# Fitting a minibinder to a phage ABA sandwich domain

An exposed β-strand poses a mixed chemical problem: its backbone offers hydrogen bonds, while the aromatic and charged side chains around it each need a different partner. Such a site was presented here by a phage ABA sandwich domain-containing protein from Bacteroidaceae.

Target sequence: MIVEQFVSFETARMLKEAGFDVPCFNQYTERGTIWHCDCPENFNKSQCVTSCPTQDLAARWLREVYNIDVMVDVYNRDYYVCNVYKNKHLMIIRNIVTSSFEKALEDGLREAIKLIKK

Starting minibinder: MRFRKLGGELGPEDVEDIAKMIVAYAKRHPEKLPEVIREFVEQLRREGQEELIPVFVAQMAEELGMDPEEVEKAIEENAERLKEKFKELIR

Computed backbone of the complex, before any changes:
Amino acid sequence: MIVEQFVSFETARMLKEAGFDVPCFNQYTERGTIWHCDCPENFNKSQCVTSCPTQDLAARWLREVYNIDVMVDVYNRDYYVCNVYKNKHLMIIRNIVTSSFEKALEDGLREAIKLIKK
Amino acid sequence: MRFRKLGGELGPEDVEDIAKMIVAYAKRHPEKLPEVIREFVEQLRREGQEELIPVFVAQMAEELGMDPEEVEKAIEENAERLKEKFKELIR
Repeated sequence: MIVEQFVSFETARMLKEAGFDVPCFNQYTERGTIWHCDCPENFNKSQCVTSCPTQDLAARWLREVYNIDVMVDVYNRDYYVCNVYKNKHLMIIRNIVTSSFEKALEDGLREAIKLIKK
Repeated sequence: MRFRKLGGELGPEDVEDIAKMIVAYAKRHPEKLPEVIREFVEQLRREGQEELIPVFVAQMAEELGMDPEEVEKAIEENAERLKEKFKELIR
């Protein structure tokens, strides 16, 4: 079944520390459970919860606010890799070889967030 | 505002989480506190989880510094008392 993929709890916390403020429908509790809310809000305004965006929304925020591109690419017939650019310059070549597009993107998102302070 | 846990059924441990989320929401929207509490209780009833209502009331009372009976009354009858108590707590 095809479903939207949300960032992991670790990635969500990194986004919060980096200033992620886009309204979301989902939030993480301190225990890492996900709750849906019927009105989108910036849950990162509160200390006890963390906004839980989709991977796509997180990638878009990085692109729009910081000009950081998180690009998942095929790697031979069976695998994916992720490359991270800042200002269109290749900054990170990921050697993570995984059959999961979503795992490659998640790793790339975490590495991309680390680039914000550089 | 209505809250729904993703990825599983509610257990007692989720009640502590939702109580904290409701307080966080009420800090952003103080006048909505009675409505959100009432809506979550009604959600528990609709979903056949009435056994969690006393646990939720106790947790909300703890978070708000109120007696559980005050929370129960606010759910049923007098939302204005809950608003007044909350304004005193979050100054």

All structures and effects on binding were computed predictions, not measurements. Each mutant carried replacements in the binder and was compared with the parent sequence, the best design up to that point.

## Lys20 to Arg

Lys20, in the binder's first helix, formed a salt bridge with target Glu30. Its replacement was predicted to leave binding about the same. Arginine lost the bridge and only grazed target Cys48, suggesting that this ion pair contributed little.

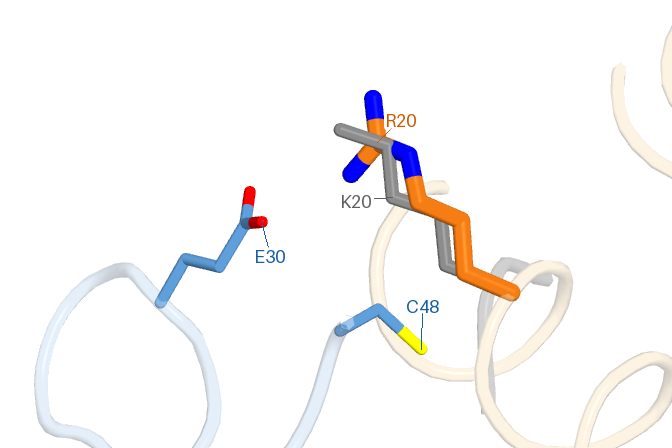
Lys20 to Arg near target Glu30 and Cys48, with the old side chain gray, the new one orange and target residues blue. These views use one predicted model apiece and draw its polar contacts as dashes; the text counts only contacts that most of the models share.

## Asp17 to Gln

Asp17, in the same helix, lay against target Thr29 and paired with target Arg31. The modelled interface deteriorated sharply. Glutamine touched both residues but, being neutral, lost the salt bridge. Binder Glu16 paired with the arginine instead, so the exact placement of the charge probably mattered.

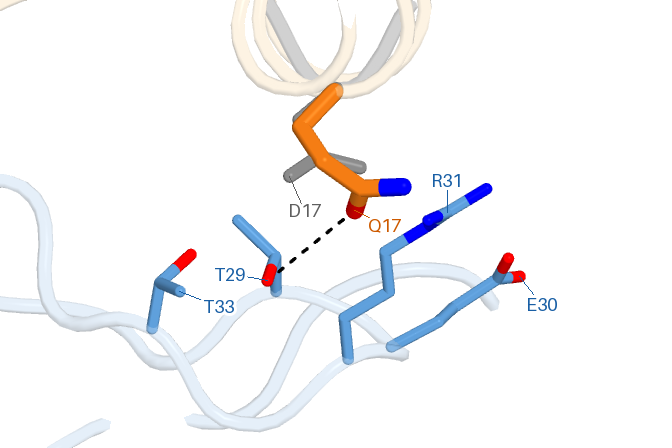
Asp17 to Gln, with target Thr29 and Arg31.

## Asp14 to Pro

Asp14, a helical turn earlier, paired with target Arg31 and touched target Trp35. Proline was predicted to impair binding severely. It lost the bridge and scarcely reached the tryptophan. Lacking an amide hydrogen, it may also have disturbed the helix.

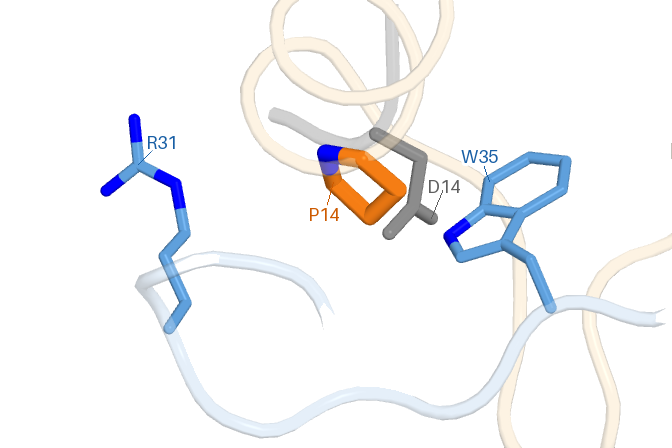
Asp14 to Pro, with target Arg31 and Trp35.

## Met21 to Ile and Glu39 to Asn

Met21, in the first helix, contacted target Gln27, Thr29 and Trp35; Glu39, in the second, had no lasting target contact. The modelled interface improved, and this mutant became the parent sequence.

Ile21 kept target Gln27 and Trp35, while Asn39 found no steady partner. Target Trp35 gained binder Phe40 as a neighbour and lost binder Phe3. The more rigid isoleucine may have favored this repacking, although neither replacement was tested alone.

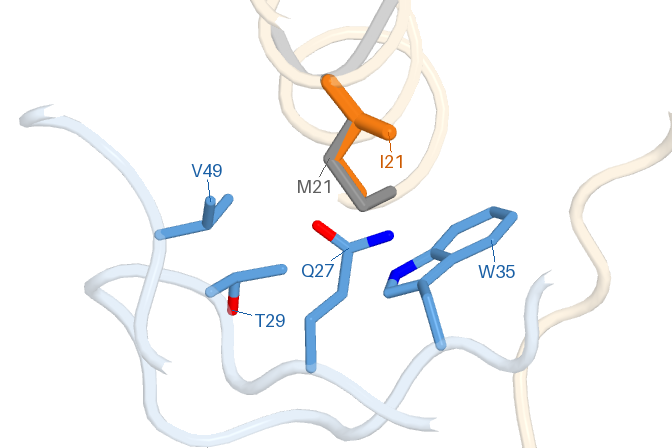
Met21 to Ile, with target Gln27, Thr29 and Trp35.

## Lys5 to Ile and Glu13 to Gln

In the new parent sequence, Lys5 on the binder's strand rested against target Thr33 and Trp35, and Glu13 in the first helix paired with target Arg31. Predicted binding was greatly impaired. The binder could not be placed reliably on the target, so no contacts could explain the loss.

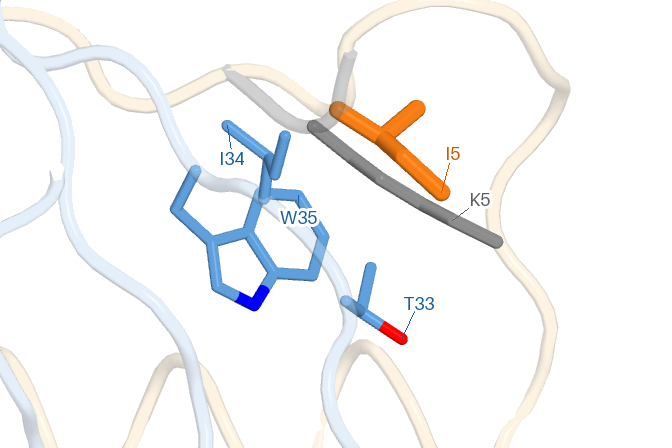
Lys5 to Ile, with target Thr33, Ile34 and Trp35.

## Glu13 to Thr and Asp17 to Gln

Both acids formed salt bridges with target Arg31, and Asp17 also touched target Thr29. A large deterioration of the modelled interface followed. The neutral side chains still touched the arginine, but their bridges vanished, as did that of binder Asp14. Loss of charge pairing was the likely cause.

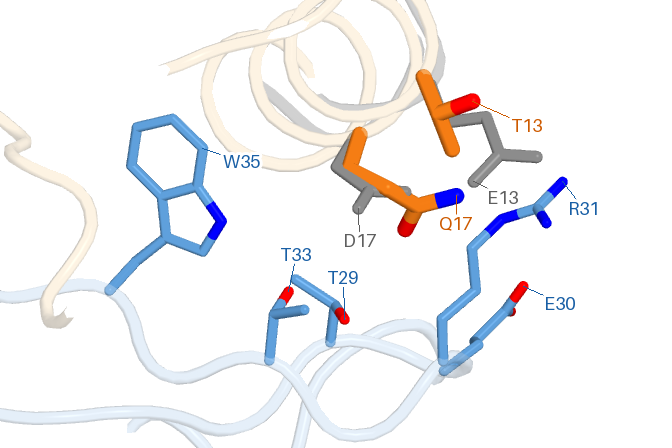
Glu13 to Thr and Asp17 to Gln, with target Thr29 and Arg31.

## Lys5 to Pro and Asp17 to Glu

Lys5 lay across target Thr33 and Trp35, while Asp17 engaged target Thr29 and Arg31. Together the replacements were predicted to impair binding heavily. Pro5 retained only the tryptophan; Glu17 kept the salt bridge and added a hydrogen bond to target Thr29. Proline may have distorted the strand, or the longer acid may have fitted poorly.

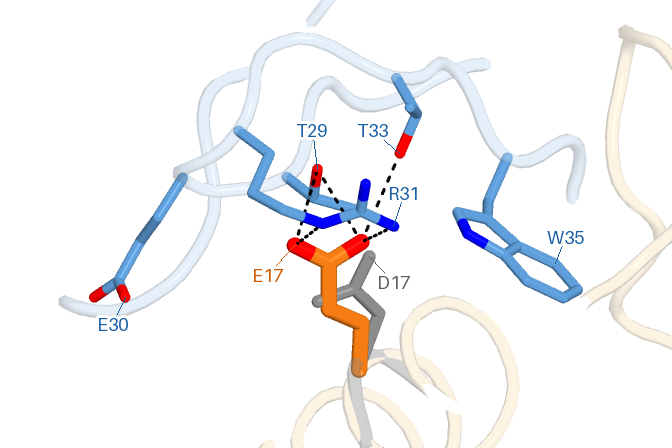
Asp17 to Glu, with target Thr29 and Arg31.

## Phe3 to Met and Lys5 to Asn

Along the binder's strand, Phe3 contacted target Cys37, and Lys5 target Thr33 and Trp35. The modelled interface deteriorated markedly. Met3 merely brushed target Trp35 and His36, and Asn5 touched only the tryptophan. Poorer packing along the strand was a plausible reason, with either replacement possibly responsible.

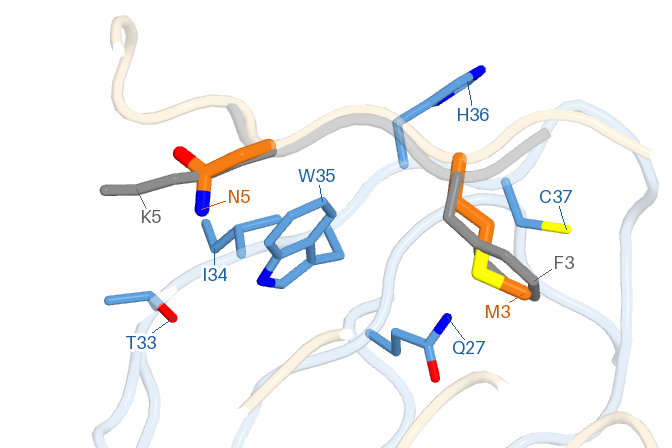
Phe3 to Met and Lys5 to Asn, with target Thr33, Trp35 and Cys37.

## Phe3 to Gln and Arg4 to Lys

Phe3 sat against target Cys37, and Arg4 was hydrogen-bonded to target His36, backbone to backbone. This mutant was predicted to bind far more weakly. Both contacts survived, and Gln3 added a hydrogen bond to target Gln27, though binder Met1 left target Cys39. The contacts explained little; perhaps a polar amide could not stand in for the aromatic ring.

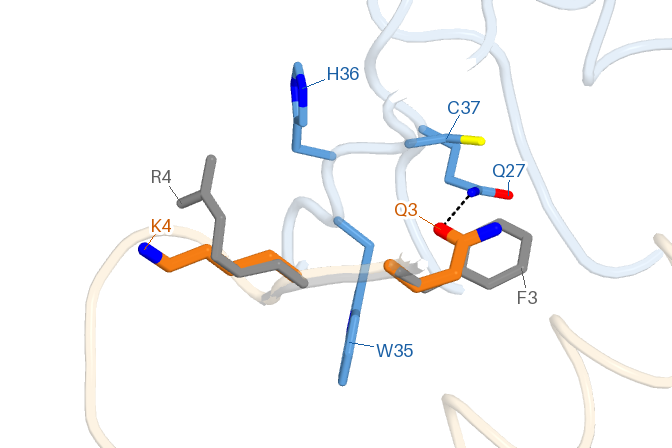
Phe3 to Gln and Arg4 to Lys, with target Gln27, His36 and Cys37.

## Met1 to Pro

Met1, at the binder's amino terminus, leaned on target Cys37 and Cys39. Proline was predicted to improve binding and was carried into the parent sequence. It only skimmed target Cys37, Asp38 and Cys39, so contacts did not account for the gain. A stiffer terminus might have steadied the adjoining strand.

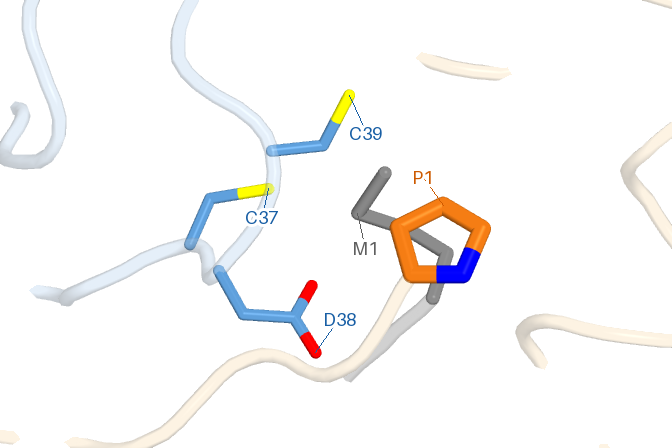
Met1 to Pro, with target Cys37, Asp38 and Cys39.

## Phe3 to Pro and Ala24 to Ser

Phe3 still contacted target Cys37, while Ala24 in the first helix lightly touched target Ser46 and Cys48. The modelled interface deteriorated greatly. Pro3 made only glancing contacts, and binder Arg2 lost its backbone pairing with target Asp38, suggesting a disrupted strand. Ser24 hydrogen-bonded to target Ser46 as binder Arg28 ceased to, so it too may have contributed.

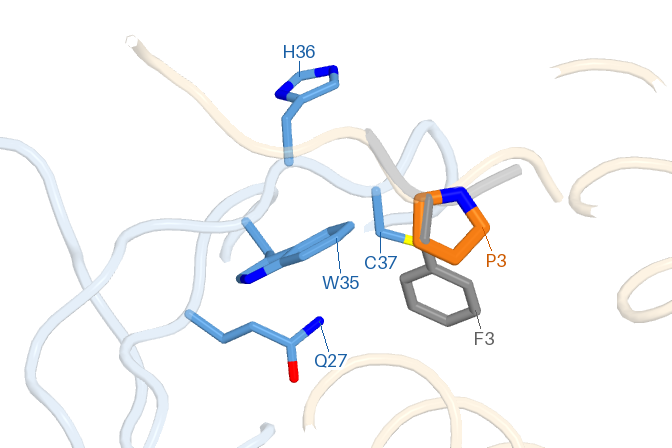
Phe3 to Pro, with target Trp35, His36 and Cys37.

## Leu6 to Phe and Tyr25 to Arg

Leu6, just beyond the strand, paired its backbone with target Ile34 and nestled against that residue and target His36. Tyr25, in the first helix, touched target Glu41. The replacements severely impaired predicted binding, and no dependable arrangement of the complex emerged. Crowding by phenylalanine or loss of the tyrosine ring could only be guessed at as causes.

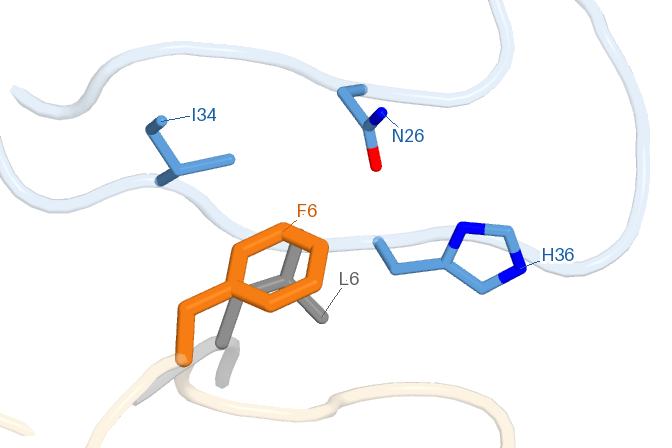
Leu6 to Phe, with target Asn26, Ile34 and His36.

## Arg4 to Tyr and Asp17 to Glu

Arg4 held target His36 through the backbone, and Asp17 met target Thr29 and Arg31. The modelled interface deteriorated. Yet those contacts persisted, Tyr4 added packing against the histidine, and Glu17 hydrogen-bonded to the threonine. Both mutants containing Glu17 fared poorly, hinting that the shorter acid fitted better, but glutamate was never tested alone.

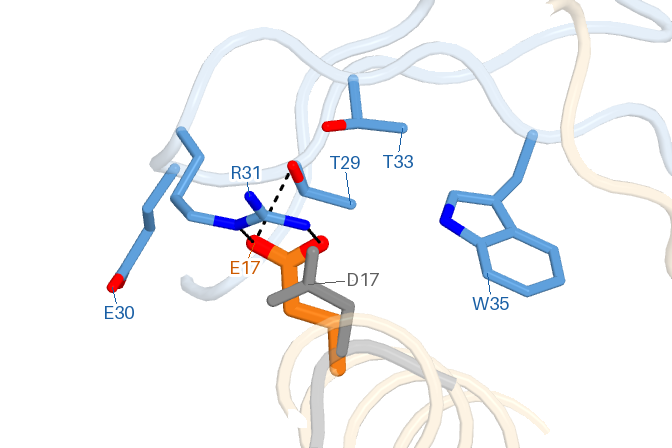
Asp17 to Glu, with target Thr29, Glu30 and Arg31.

## Leu6 to Val and Glu13 to Ala

Leu6 contacted target Ile34 and His36, and Glu13 formed a salt bridge with target Arg31. Predicted binding was essentially unchanged. Val6 preserved the backbone bond and packing and also reached target Trp35, while Ala13 lost the bridge. Either that bridge was dispensable or added packing offset its loss.

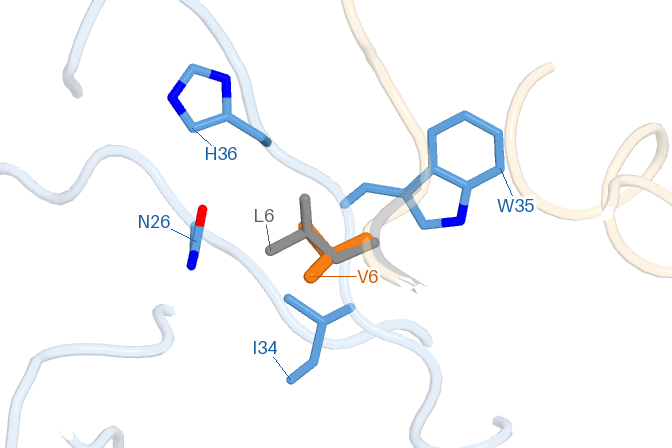
Leu6 to Val, with target Ile34, Trp35 and His36.

## Asp14 to Glu and Ile21 to Leu

Asp14 paired with target Arg31, and Ile21 rested on target Gln27 and Trp35. These replacements were predicted to impair binding. Glu14 kept the bridge, and Leu21 extended its contacts to target Thr29 and Val49. No lost contact explained the result; side-chain length or branching may have mattered.

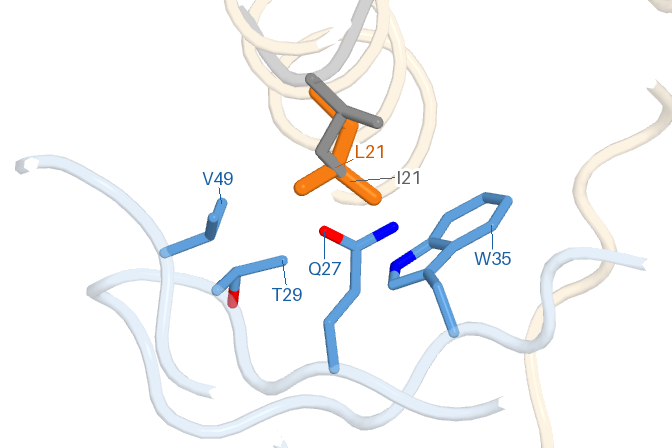
Ile21 to Leu, with target Gln27, Thr29, Trp35 and Val49.

## Lys85 to Arg

Lys85, in the fifth helix, made no persistent contact with the target. The modelled interface stayed much the same. Arginine made none either, which probably explained the indifference, and the parent sequence was retained.

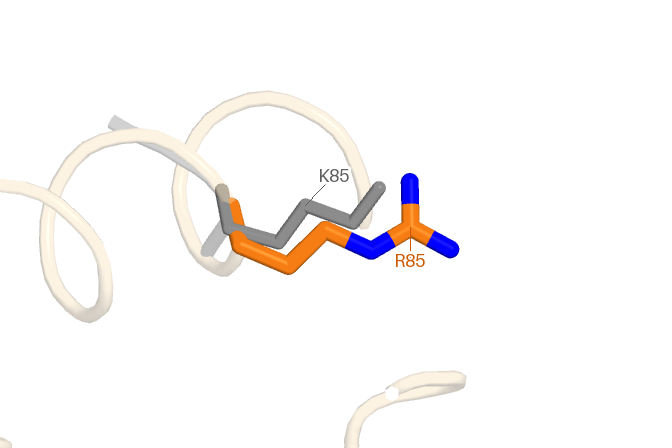
Lys85 to Arg, with no target residue near enough to draw.

## What this target wants from a binder

The best design combined Met1 to Pro, Met21 to Ile and Glu39 to Asn. Its interface was modelled with confidence and was much improved over the start.

Final sequence: PRFRKLGGELGPEDVEDIAKIIVAYAKRHPEKLPEVIRNFVEQLRREGQEELIPVFVAQMAEELGMDPEEVEKAIEENAERLKEKFKELIR

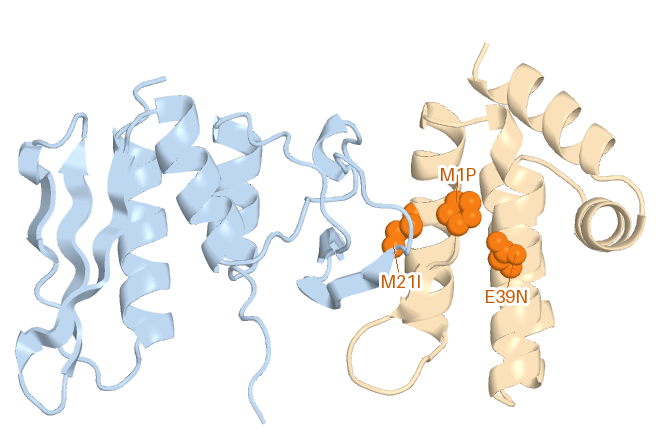
The final complex, with the target pale blue, the binder pale orange and side chains that differ from the start as orange spheres.

The predictions favored backbone pairing of binder residues 2, 4 and 6 with target Asp38, His36 and Ile34. Along this binder segment they preferred proline at position 1, phenylalanine at 3, lysine at 5 and an aliphatic residue, leucine or valine, at 6.

They also favored short acids at binder positions 14 and 17, facing target Arg31, and a hydrophobic cover for target Trp35 from binder Leu10, Ile18, Ile21 and Phe40. Binder Tyr25, Arg28 and His29 met target Glu41, whereas the salt bridges of binder Glu13 and Lys20 appeared less important.

The predictions argued against neutralizing binder Asp17 or putting proline at 14. Less certainly, because these replacements came in pairs, they disfavored proline within the strand, longer acids at 14 and 17, leucine at 21, and phenylalanine at 6 with arginine at 25. Extra contacts alone were a poor guide to predicted binding.